# Reading a Mixed Surface: A Nanobody on a DUF424 Domain

A protein surface that offers an exposed strand edge, a greasy patch and a cluster of charges, all within reach of one small binder, poses an awkward chemical problem. The strand edge asks for backbone pairing, the patch for apolar side chains, and the charges for partners of the right sign. A side chain that suits one region may be wasted or harmful a few residues away.

The target here is a DUF424 domain-containing protein from Candidatus Woesearchaeota, and the binder is a nanobody, a single antibody domain that makes contact mainly through three loops, CDR1, CDR2 and CDR3. Every structure, contact and binding effect described below is computed, not measured, and whether any of these designs really binds is unknown. Residues are numbered sequentially along each chain.

Target sequence: MKMIVKTHKTHDGRRVIAVCDSEILGKKFEDKGMQLDLSCSFYKGDEKTDEELLEELKRPGSVNIVGEKSIKFFVERGLIDKNSVIRIKNVPHAQCVLMG

Starting binder sequence: EVQLVESGGGLVEAGGSLRLSCVASGLIISDYAMAWFRQVPGQEREFVSHINIFGGLIYYADSVKGRFTISRDNAKNAMYLQMNELKPDDTAVYYCAAARPLRPLVTRPSEYDFWGQGTQVTVSS

The predicted pose of the binder on its target:
Amino acid sequence: MKMIVKTHKTHDGRRVIAVCDSEILGKKFEDKGMQLDLSCSFYKGDEKTDEELLEELKRPGSVNIVGEKSIKFFVERGLIDKNSVIRIKNVPHAQCVLMG
Amino acid sequence: EVQLVESGGGLVEAGGSLRLSCVASGLIISDYAMAWFRQVPGQEREFVSHINIFGGLIYYADSVKGRFTISRDNAKNAMYLQMNELKPDDTAVYYCAAARPLRPLVTRPSEYDFWGQGTQVTVSS
């Protein structure tokens, strides 16, 4: 399955990258007082190959990651600790900081 | 200088509704995790609700879920708390707060860098 990637820049110049599995984009999940909304514009990006995403990750910033494939990509490469992943209706979500 | 200013508090009968506003200056709220906390005199600040950077994840304390709705309007640089079905136990000073998030959920007061001065909500029985 494919990863959808959107690079944002905050008003003070910080890079924030949204990474979401293509098959869950546009869906909403709710569990135990948590609401995860993947229909918002933050996640609405373009399909990227693994190599294209790795290029985006070379610069400093932060990453907001949702979905089993996307989380696996980051865990396998040591970019996030699997113990920092939360789940909303069994959909995994994590954030990490890139030092560059 | 960062300022968070709450408004919309007041006196309301049990079962009624209020809408709180938090308007920010000196920061852009879409770049931050935002939260509402509340405090009764003599008690620690209690988490109420959280909305993460860009709004994709929302979390409510058990005591308010189903009754309260957090939202924001990036064009107005404002965050809101719609409070329905208010109970006397909701009586408190309500604070908005902002943090740069290191994790998806930021629920402890110590993790928040900027705070408003609060707005009083009083719910009569």
């Amino acid at each position: 399955m494919k990863m959808i990637v959107k690079t944002h820049k905050t008003h003070d110049g910080r890079r924030v990258i949204a990474v979401c599995d293509s098959e869950i984009l546009g869906k909403k999940f709710e569990d135990k007082g948590m609401q995860l909304d993947l229909s918002c514009s933050f996640y609405k990006g373009d399909e990227k190959t693994d190599e294209e995403l790795l290029e985006e990750l070379k610069r400093p910033g932060s990453v907001n990651i949702v979905g089993e494939k996307s989380i696996k990509f980051f865990v396998e490469r040591g970019l996030i600790d699997k113990n920092s992943v939360i789940r909303i209706k069994n959909v995994p979500h994590a954030q990490c900081v890139l030092m560059g | 200088e960062v300022q968070l200013v709450e408004s919309g508090g007041g006196l309301v009968e049990a079962g009624g509704s209020l809408r709180l506003s938090c308007v920010a200056s000196g920061l852009i709220i879409s770049d931050y995790a935002m939260a509402w906390f509340r405090q009764v005199p003599g008690q620690e600040r209690e988490f109420v609700s959280h909305i993460n950077i860009f709004g994709g994840l929302i979390y409510y304390a058990d005591s308010v879920k189903g009754r309260f709705t957090i939202s924001r309007d990036n064009a107005k640089n404002a965050m809101y708390l719609q409070m329905n079905e208010l109970k006397p136990d909701d009586t408190a000073v309500y604070y908005c707060a902002a943090a740069r998030p290191l994790r998806p959920l930021v629920t402890r007061p110590s993790e928040y860098d900027f705070w408003g001065q609060g707005t009083q909500v009083t719910v009569s029985s």

In the starting model, CDR2 runs along the target's strand edge. The backbones of the binder's Gly56, Ile58 and Tyr60 pair with those of the target's Asp37, Gln35 and Gly33. Binder residues Leu57, Pro104 and Leu105 cover an apolar area around the target's Leu36, Ile86 and Ile88, while Asp31 and Arg100 face the target's His11, Asp12 and Arg14. This design is the first lead, and each candidate is compared with the lead of its moment.

## CDR3 and CDR2 over the strands

The first candidate carries Leu102→Phe in CDR3. It is predicted to be strongly deleterious, so the starting design remains the current lead. Leu102 makes only slight contact with the target's Gln95 and Val97, and with Phe the model no longer places the binder with confidence. The larger aromatic ring may be hard to fit here in this sequence.

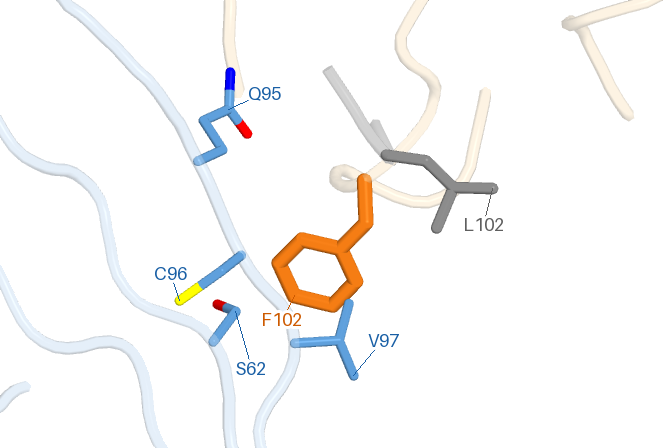
Leu102→Phe, with the old side chain in gray, the new one in orange and the target's Ser62, Gln95, Cys96 and Val97 in blue. Dashes in these pictures mark polar contacts in a single prediction; the text counts only contacts that most of the models share.

The next candidate makes the substitution Leu57→Gln in CDR2, and it is expected to hurt binding badly; the lead stands. Leu57 rests against the target's Leu36 and Ile88, both apolar. Gln puts a polar group where a greasy one sat, which probably explains why the confident placement is lost.

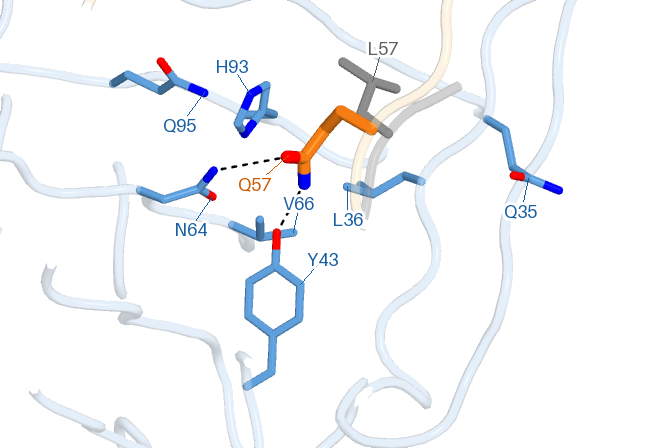
Leu57→Gln in CDR2, near the target's Gln35, Leu36, Tyr43, Asn64, Val66, His93 and Gln95.

Three substitutions arrive together in the following candidate: Ile53→Val in CDR2, with Pro104→Asp and Leu105→Met in CDR3. The set is predicted to be deleterious and is not kept. Pro104 lies against the target's Ile86, His93, Ala94 and Gln95, and Leu105 against Ile86, whereas Ile53 has no steady contact. The new model gives no reliable placement. A charged Asp in partly apolar surroundings is a plausible culprit, but the three changes cannot be separated.

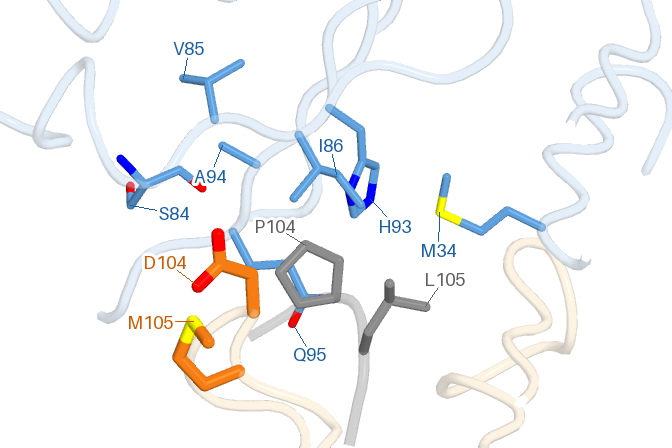
Pro104→Asp and Leu105→Met, with the target's Met34, Ser84, Val85, Ile86, His93, Ala94 and Gln95.

Another triple follows: Ala33→Ile in CDR1, Ile58→Arg in CDR2 and Leu102→Phe in CDR3. This one is predicted to be beneficial and becomes the current lead. Residue 33 has no steady target contact before or after, position 58 keeps its backbone pairing with the target's Gln35, and Phe102 touches Gln95 and Val97 as lightly as Leu did. Tyr60 now also rests on Gln35, while Arg100 gives up its salt bridge with Asp12. The contacts do not say which substitution helps, only that Phe102 is tolerated in this company.

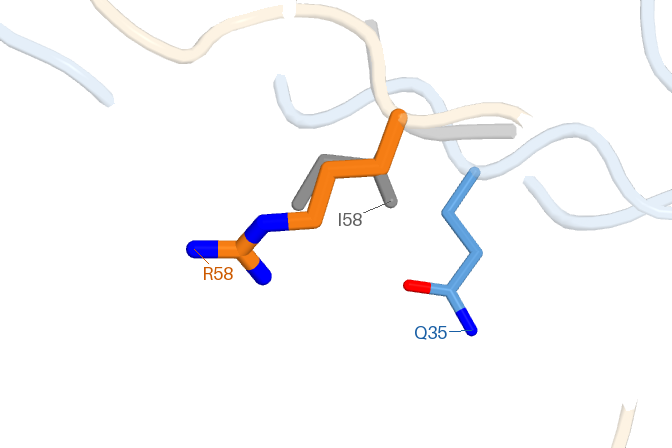
Ile58→Arg beside the target's Gln35.

## CDR1 at the charged loop and the tip of CDR3

The new lead is now tested with Asp31→Gln in CDR1. The substitution is expected to hurt severely, and the lead is unchanged. Asp31 lies against the target's Thr10 and His11, forms hydrogen bonds to His11 and to its backbone, and has a backbone hydrogen bond to Arg14; Gln31 keeps only the contact with Thr10. Asp also sits near the like-charged Asp12, yet removing its charge brings no predicted relief. Perhaps the negative charge is worth more beside His11 and Arg14 than it costs beside Asp12.

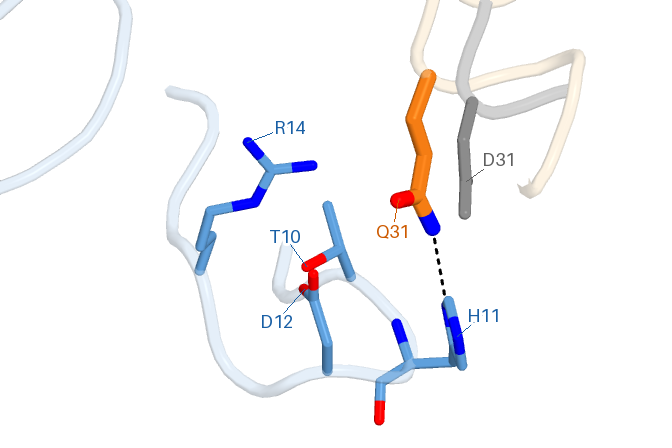
Asp31→Gln in CDR1, with the target's Thr10, His11, Asp12 and Arg14.

With Pro104→Asn in CDR3, the prediction is again strongly deleterious, and the candidate is set aside. Asn104 still rests on the target's Ile86, His93 and Ala94 and even gains hydrogen bonds to His93 and its backbone. It loses Gln95, however, and neighboring Pro101 loses its backbone hydrogen bond to that same residue. The added polarity seems a poor exchange for proline's apolar surface.

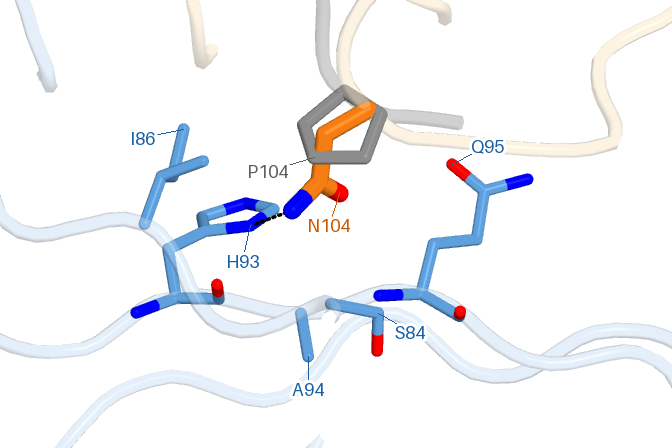
Pro104→Asn, near the target's Ser84, Ile86, His93, Ala94 and Gln95.

Arg100→Thr, also in CDR3, is predicted to be neutral, and the lead is retained. Arg100 sits close to the target's Arg14, a pairing of like charges; Thr100 touches Arg14 only lightly. Relief from that repulsion may be offset by the loss of Pro101's backbone hydrogen bond to Gln95.

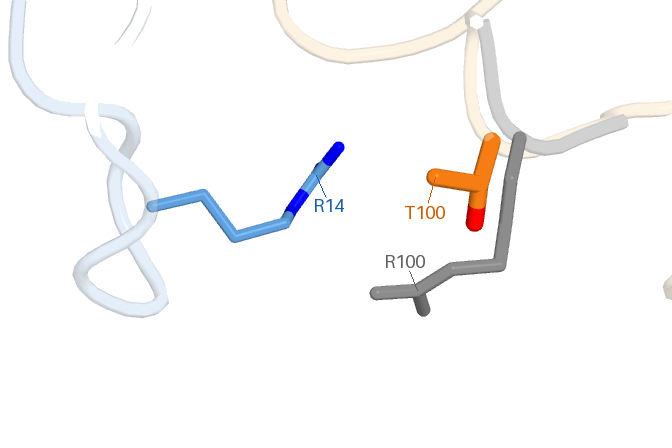
Arg100→Thr beside the target's Arg14.

A conservative substitution comes next, Arg103→Lys in CDR3. It is expected to help, and the candidate takes over as the current lead. Both side chains are positively charged and both make only slight contact with the target's Gln95. Elsewhere, Arg100 regains its salt bridge with Asp12 and Pro101 loses its backbone hydrogen bond to Gln95. These mixed changes do not clearly account for the gain.

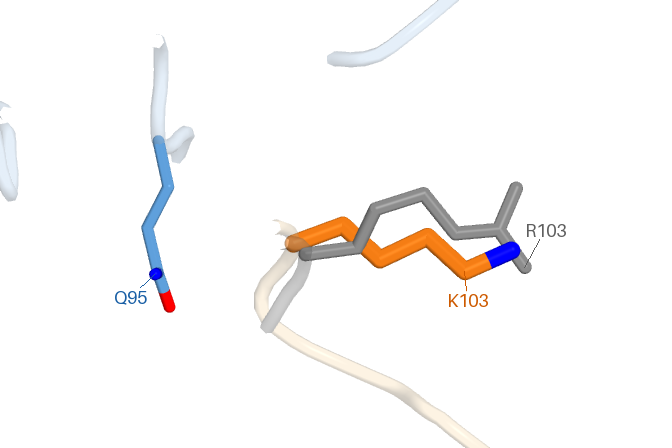
Arg103→Lys beside the target's Gln95.

The candidate after that combines Asp31→Gln in CDR1 with Pro101→Ser and Lys103→Arg in CDR3. Together they are predicted to be strongly deleterious, and none is adopted. Gln31 does better here than before, keeping Thr10, the hydrogen bond to the backbone of His11 and its own backbone hydrogen bond to Arg14, but it still lacks the bond to His11 itself and the negative charge. Ser101 loses its light contact with Arg14 and Gln95. New contacts made by Leu57 and Phe102 do not compensate, and the blame cannot be divided.

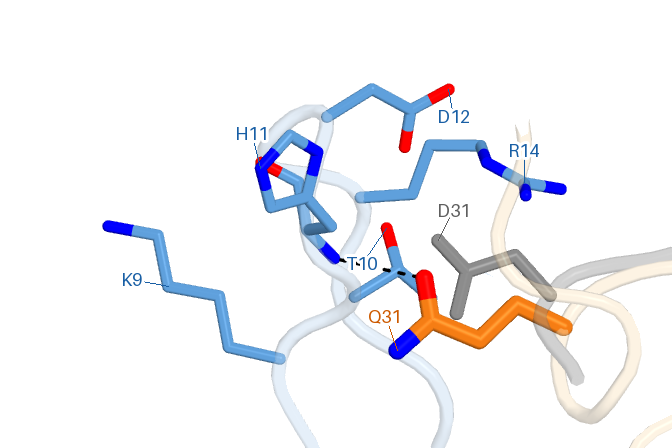
Asp31→Gln, with the target's Lys9, Thr10, His11, Asp12 and Arg14.

## From the strand edge to Phe42

CDR2 takes three substitutions at once: Asn52→Ser, Leu57→Thr and Arg58→Thr. The outcome is predicted to be strongly deleterious, leaving the lead as it was. Before the change, Asn52 lightly touches the target's Gln95, Leu57 covers Leu36, and residue 58 pairs through its backbone with Gln35. Afterward no confident placement remains. Thr57 is smaller and more polar than Leu, which may weaken the apolar contact, though the other two changes could matter as much.

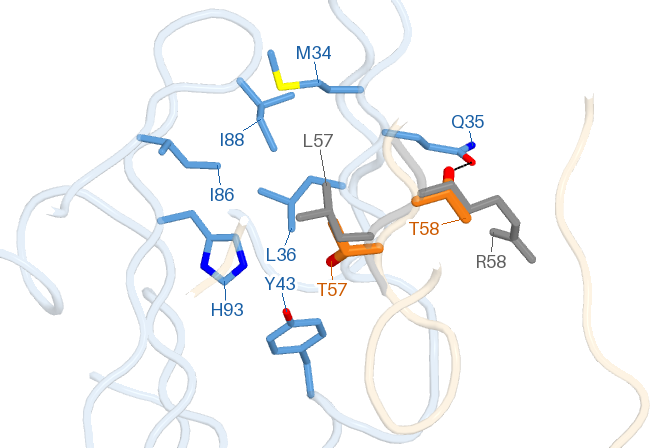
Leu57→Thr and Arg58→Thr, with the target's Met34, Gln35, Leu36, Tyr43, Ile86, Ile88 and His93.

Asp31→Gln now stands alone on the current lead, and it too is expected to hurt severely; it is not carried forward. Gln31 gains a hydrogen bond to the target's Thr10 but loses those to His11 and the backbone link to Arg14. Arg100 also lets go of Asp12 and Arg14. As before, the missing negative charge is the simplest explanation, and new contacts from Leu57, Pro101 and Phe102 do not rescue the candidate.

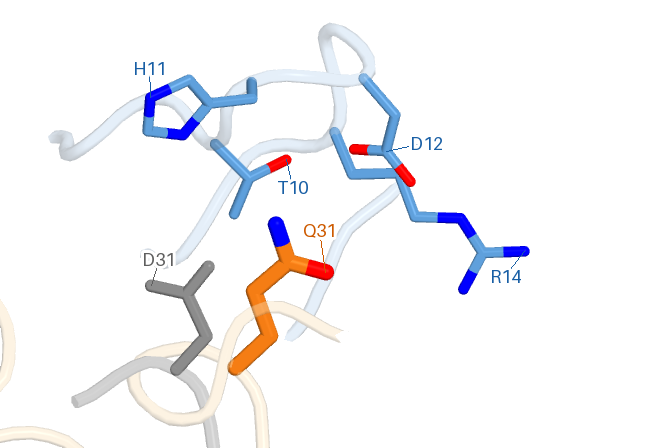
Asp31→Gln as a single substitution, with the target's Thr10, His11, Asp12 and Arg14.

Pro101→Ser is likewise examined by itself. It is predicted to be deleterious, and Pro101 stays. Ser101 keeps a light touch on the target's Gln95 but not on Arg14, while Arg100 and Phe102 actually gain contacts. The contacts therefore do not explain the loss.

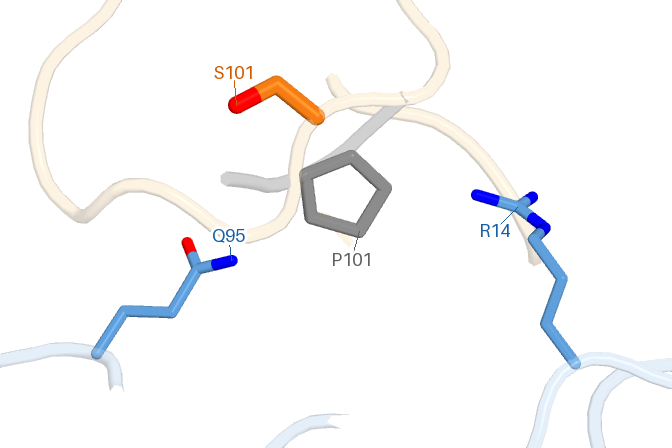
Pro101→Ser, near the target's Arg14 and Gln95.

Two substitutions then come as a pair, Ile28→Thr in CDR1 and Phe54→Arg in CDR2. Their combined effect is predicted to be neutral, so the lead does not change. Thr28 still rests on the target's His11. Phe54 covers His8, Val16 and Phe42, of which Arg54 keeps only Phe42, but Ile53 moves onto Val16. That apolar replacement may help to balance the loss of the aromatic ring.

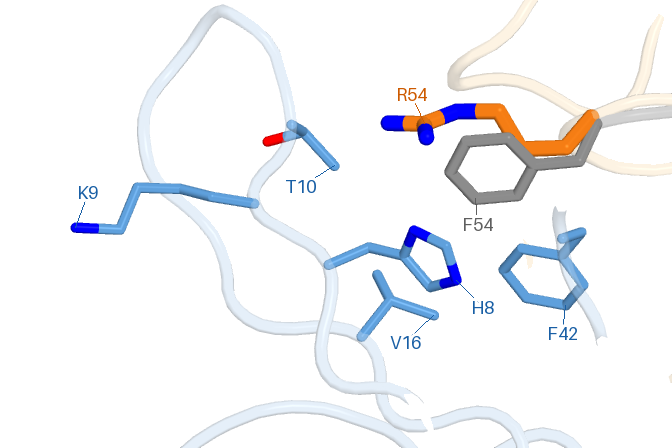
Phe54→Arg, with the target's His8, Lys9, Thr10, Val16 and Phe42.

Position 54 changes again in a candidate pairing Phe54→Gly with Lys103→Arg in CDR3. The pair is expected to help, and it becomes the current lead, with Arg restored at 103. Gly54 merely grazes the target's Cys40 and Phe42, while Ile53 now rests on Phe42. Arg103 and Pro101 both form backbone hydrogen bonds to Gln95, and Phe102 lies against Val97. Removing the bulky ring may give Ile53 room, but the two substitutions share the credit.

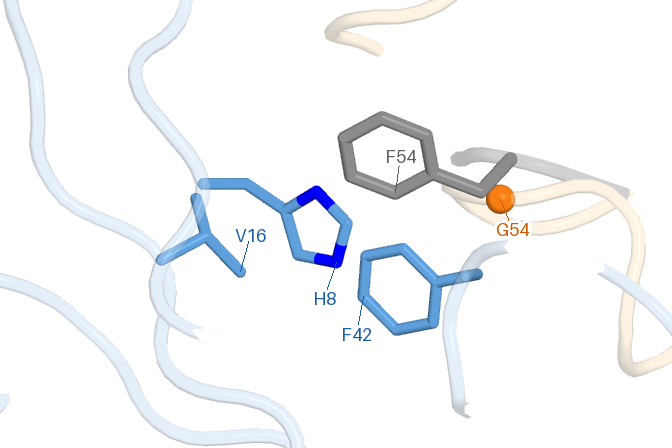
Phe54→Gly, near the target's His8, Val16 and Phe42.

Next door, Ile53→Phe is predicted to be deleterious, and Ile53 is retained. Phe53 keeps the target's Val16 and Phe42 and adds Thr10, so its own contacts look richer. The cost appears in CDR3, where Phe102 leaves Val97 and Arg103 loses its backbone hydrogen bond to Gln95. The larger ring may disturb the neighboring arrangement.

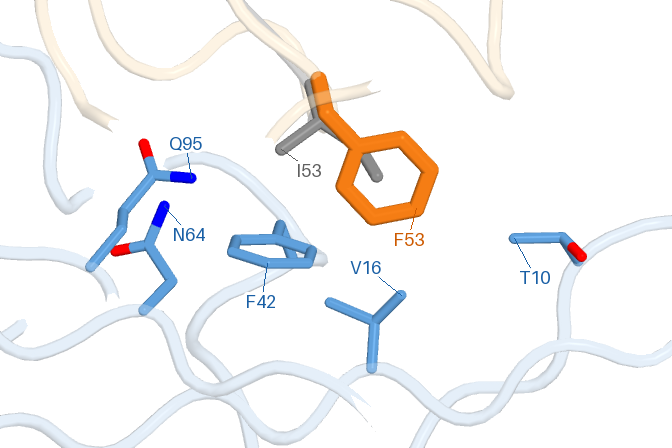
Ile53→Phe, with the target's Thr10, Val16, Phe42, Asn64 and Gln95.

## Around Gln35 and across the three loops

One substitution in each loop defines the next candidate: Ile28→Leu, Tyr59→Trp and Pro101→Lys. Together they are predicted to be strongly deleterious, and the lead holds. Leu28 still meets the target's His11, but Trp59 keeps Met34 and loses Gly33, and Lys101 has no steady contact where Pro101 had a backbone hydrogen bond to Gln95. Ile53 and Arg103 lose contacts as well. The bulkier Trp may fit less well, though its share of the damage is unknown.

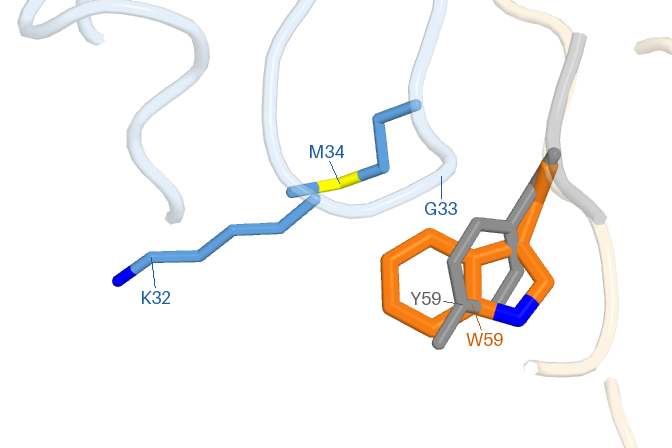
Tyr59→Trp, near the target's Lys32, Gly33 and Met34.

Arg58→Ile, which restores the starting residue in CDR2, is predicted to be neutral and is not adopted. The backbone pairing with the target's Gln35 is intact, and only Tyr60's contact with Gln35 disappears. Since that pairing comes from the backbone, it can survive a complete change of side-chain character.

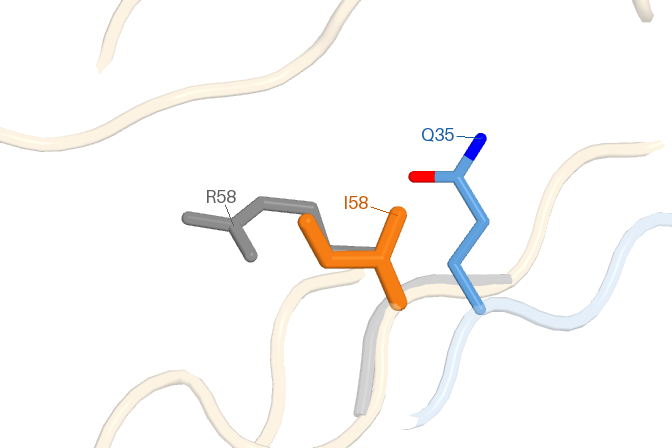
Arg58→Ile beside the target's Gln35.

At the same position, Arg58→Asn is expected to hurt, and Arg58 remains. The backbone pairing with Gln35 again survives, so the listed contacts give no direct reason. Asn is smaller than either Arg or Ile, and lost bulk is one possible cause.

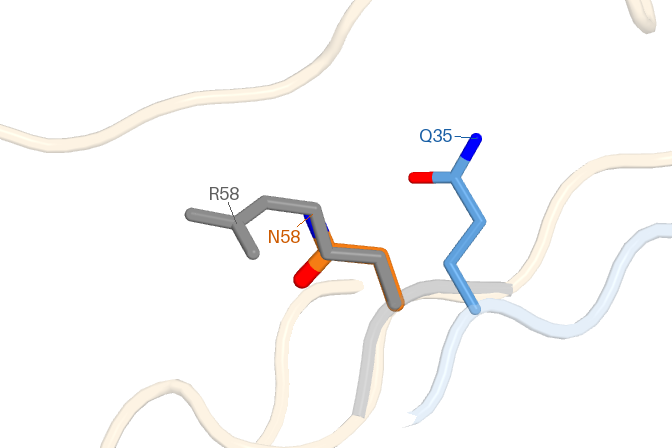
Arg58→Asn beside the target's Gln35.

Tyr32→Leu in CDR1, Asn52→Tyr in CDR2 and Arg100→Pro in CDR3 make up another combined candidate. It is predicted to be strongly deleterious, and the lead is kept. In that lead, Tyr32 lightly touches the target's Arg14, Asn52 has a hydrogen bond to Gln95, and Arg100 sits near Arg14. None of these positions is confidently placed afterward. Replacing the small, polar Asn52 with a bulky ring could be costly, but nothing isolates it.

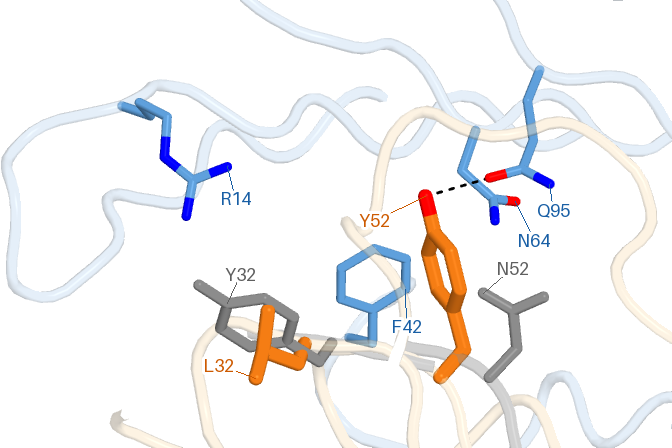
Asn52→Tyr and Tyr32→Leu, with the target's Arg14, Phe42, Asn64 and Gln95.

## The complete interface

The best design overall is the lead that pairs Gly54 with Arg103. It differs from the start by Ala33→Ile, Phe54→Gly, Ile58→Arg and Leu102→Phe, and it is predicted to be far better than the starting design.

Final binder sequence: EVQLVESGGGLVEAGGSLRLSCVASGLIISDYIMAWFRQVPGQEREFVSHINIGGGLRYYADSVKGRFTISRDNAKNAMYLQMNELKPDDTAVYYCAAARPFRPLVTRPSEYDFWGQGTQVTVSS

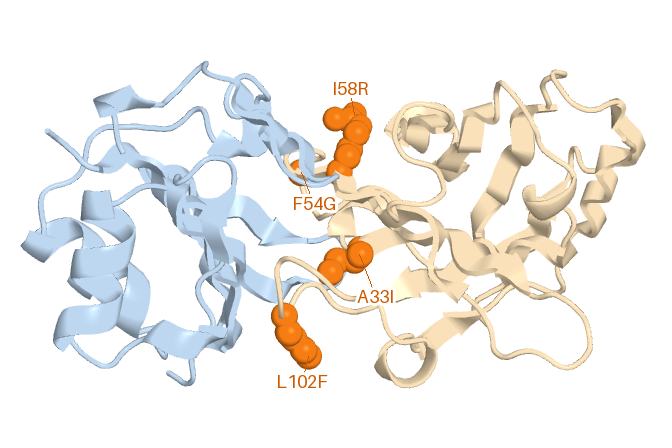
The whole final complex, with the target in pale blue, the binder in pale orange and the side chains that differ from the start as orange spheres.

## What this target wants from a binder

The predictions favor a negative charge at binder position 31, facing the target's His11 and Arg14. Asp31→Gln is strongly deleterious in every setting, twice alone and once in company, even when some hydrogen bonds survive. They also favor an apolar side chain at 57 against Leu36: Gln fails alone, and Thr fails within a group. Pro104 is best left apolar beside Ile86 and His93, since Asn is harmful alone and Asp appears in a harmful set. Pro101 is also worth keeping, although the contacts do not show why.

Along the strand edge, backbone pairing carries position 58. Arg and Ile are predicted to be equivalent there, while Asn is worse. Near Phe42, the predictions favor medium-sized, apolar Ile53 over Phe, and position 54 does not need an aromatic ring. Arg and Lys both appear at 103 in successful leads, and Arg100 can become Thr without predicted loss, so its salt bridge with Asp12 seems dispensable.

Other lessons are less certain. Phe102 is harmful alone in the starting design yet present in the best one, so its value depends on its surroundings. Asn52 and Tyr59 are sensible to preserve, but their replacements were tried only in groups. Above all, the predictions advise against placing polar groups over the apolar patch, removing the charge at 31, or counting a new contact as a gain without asking what it displaces.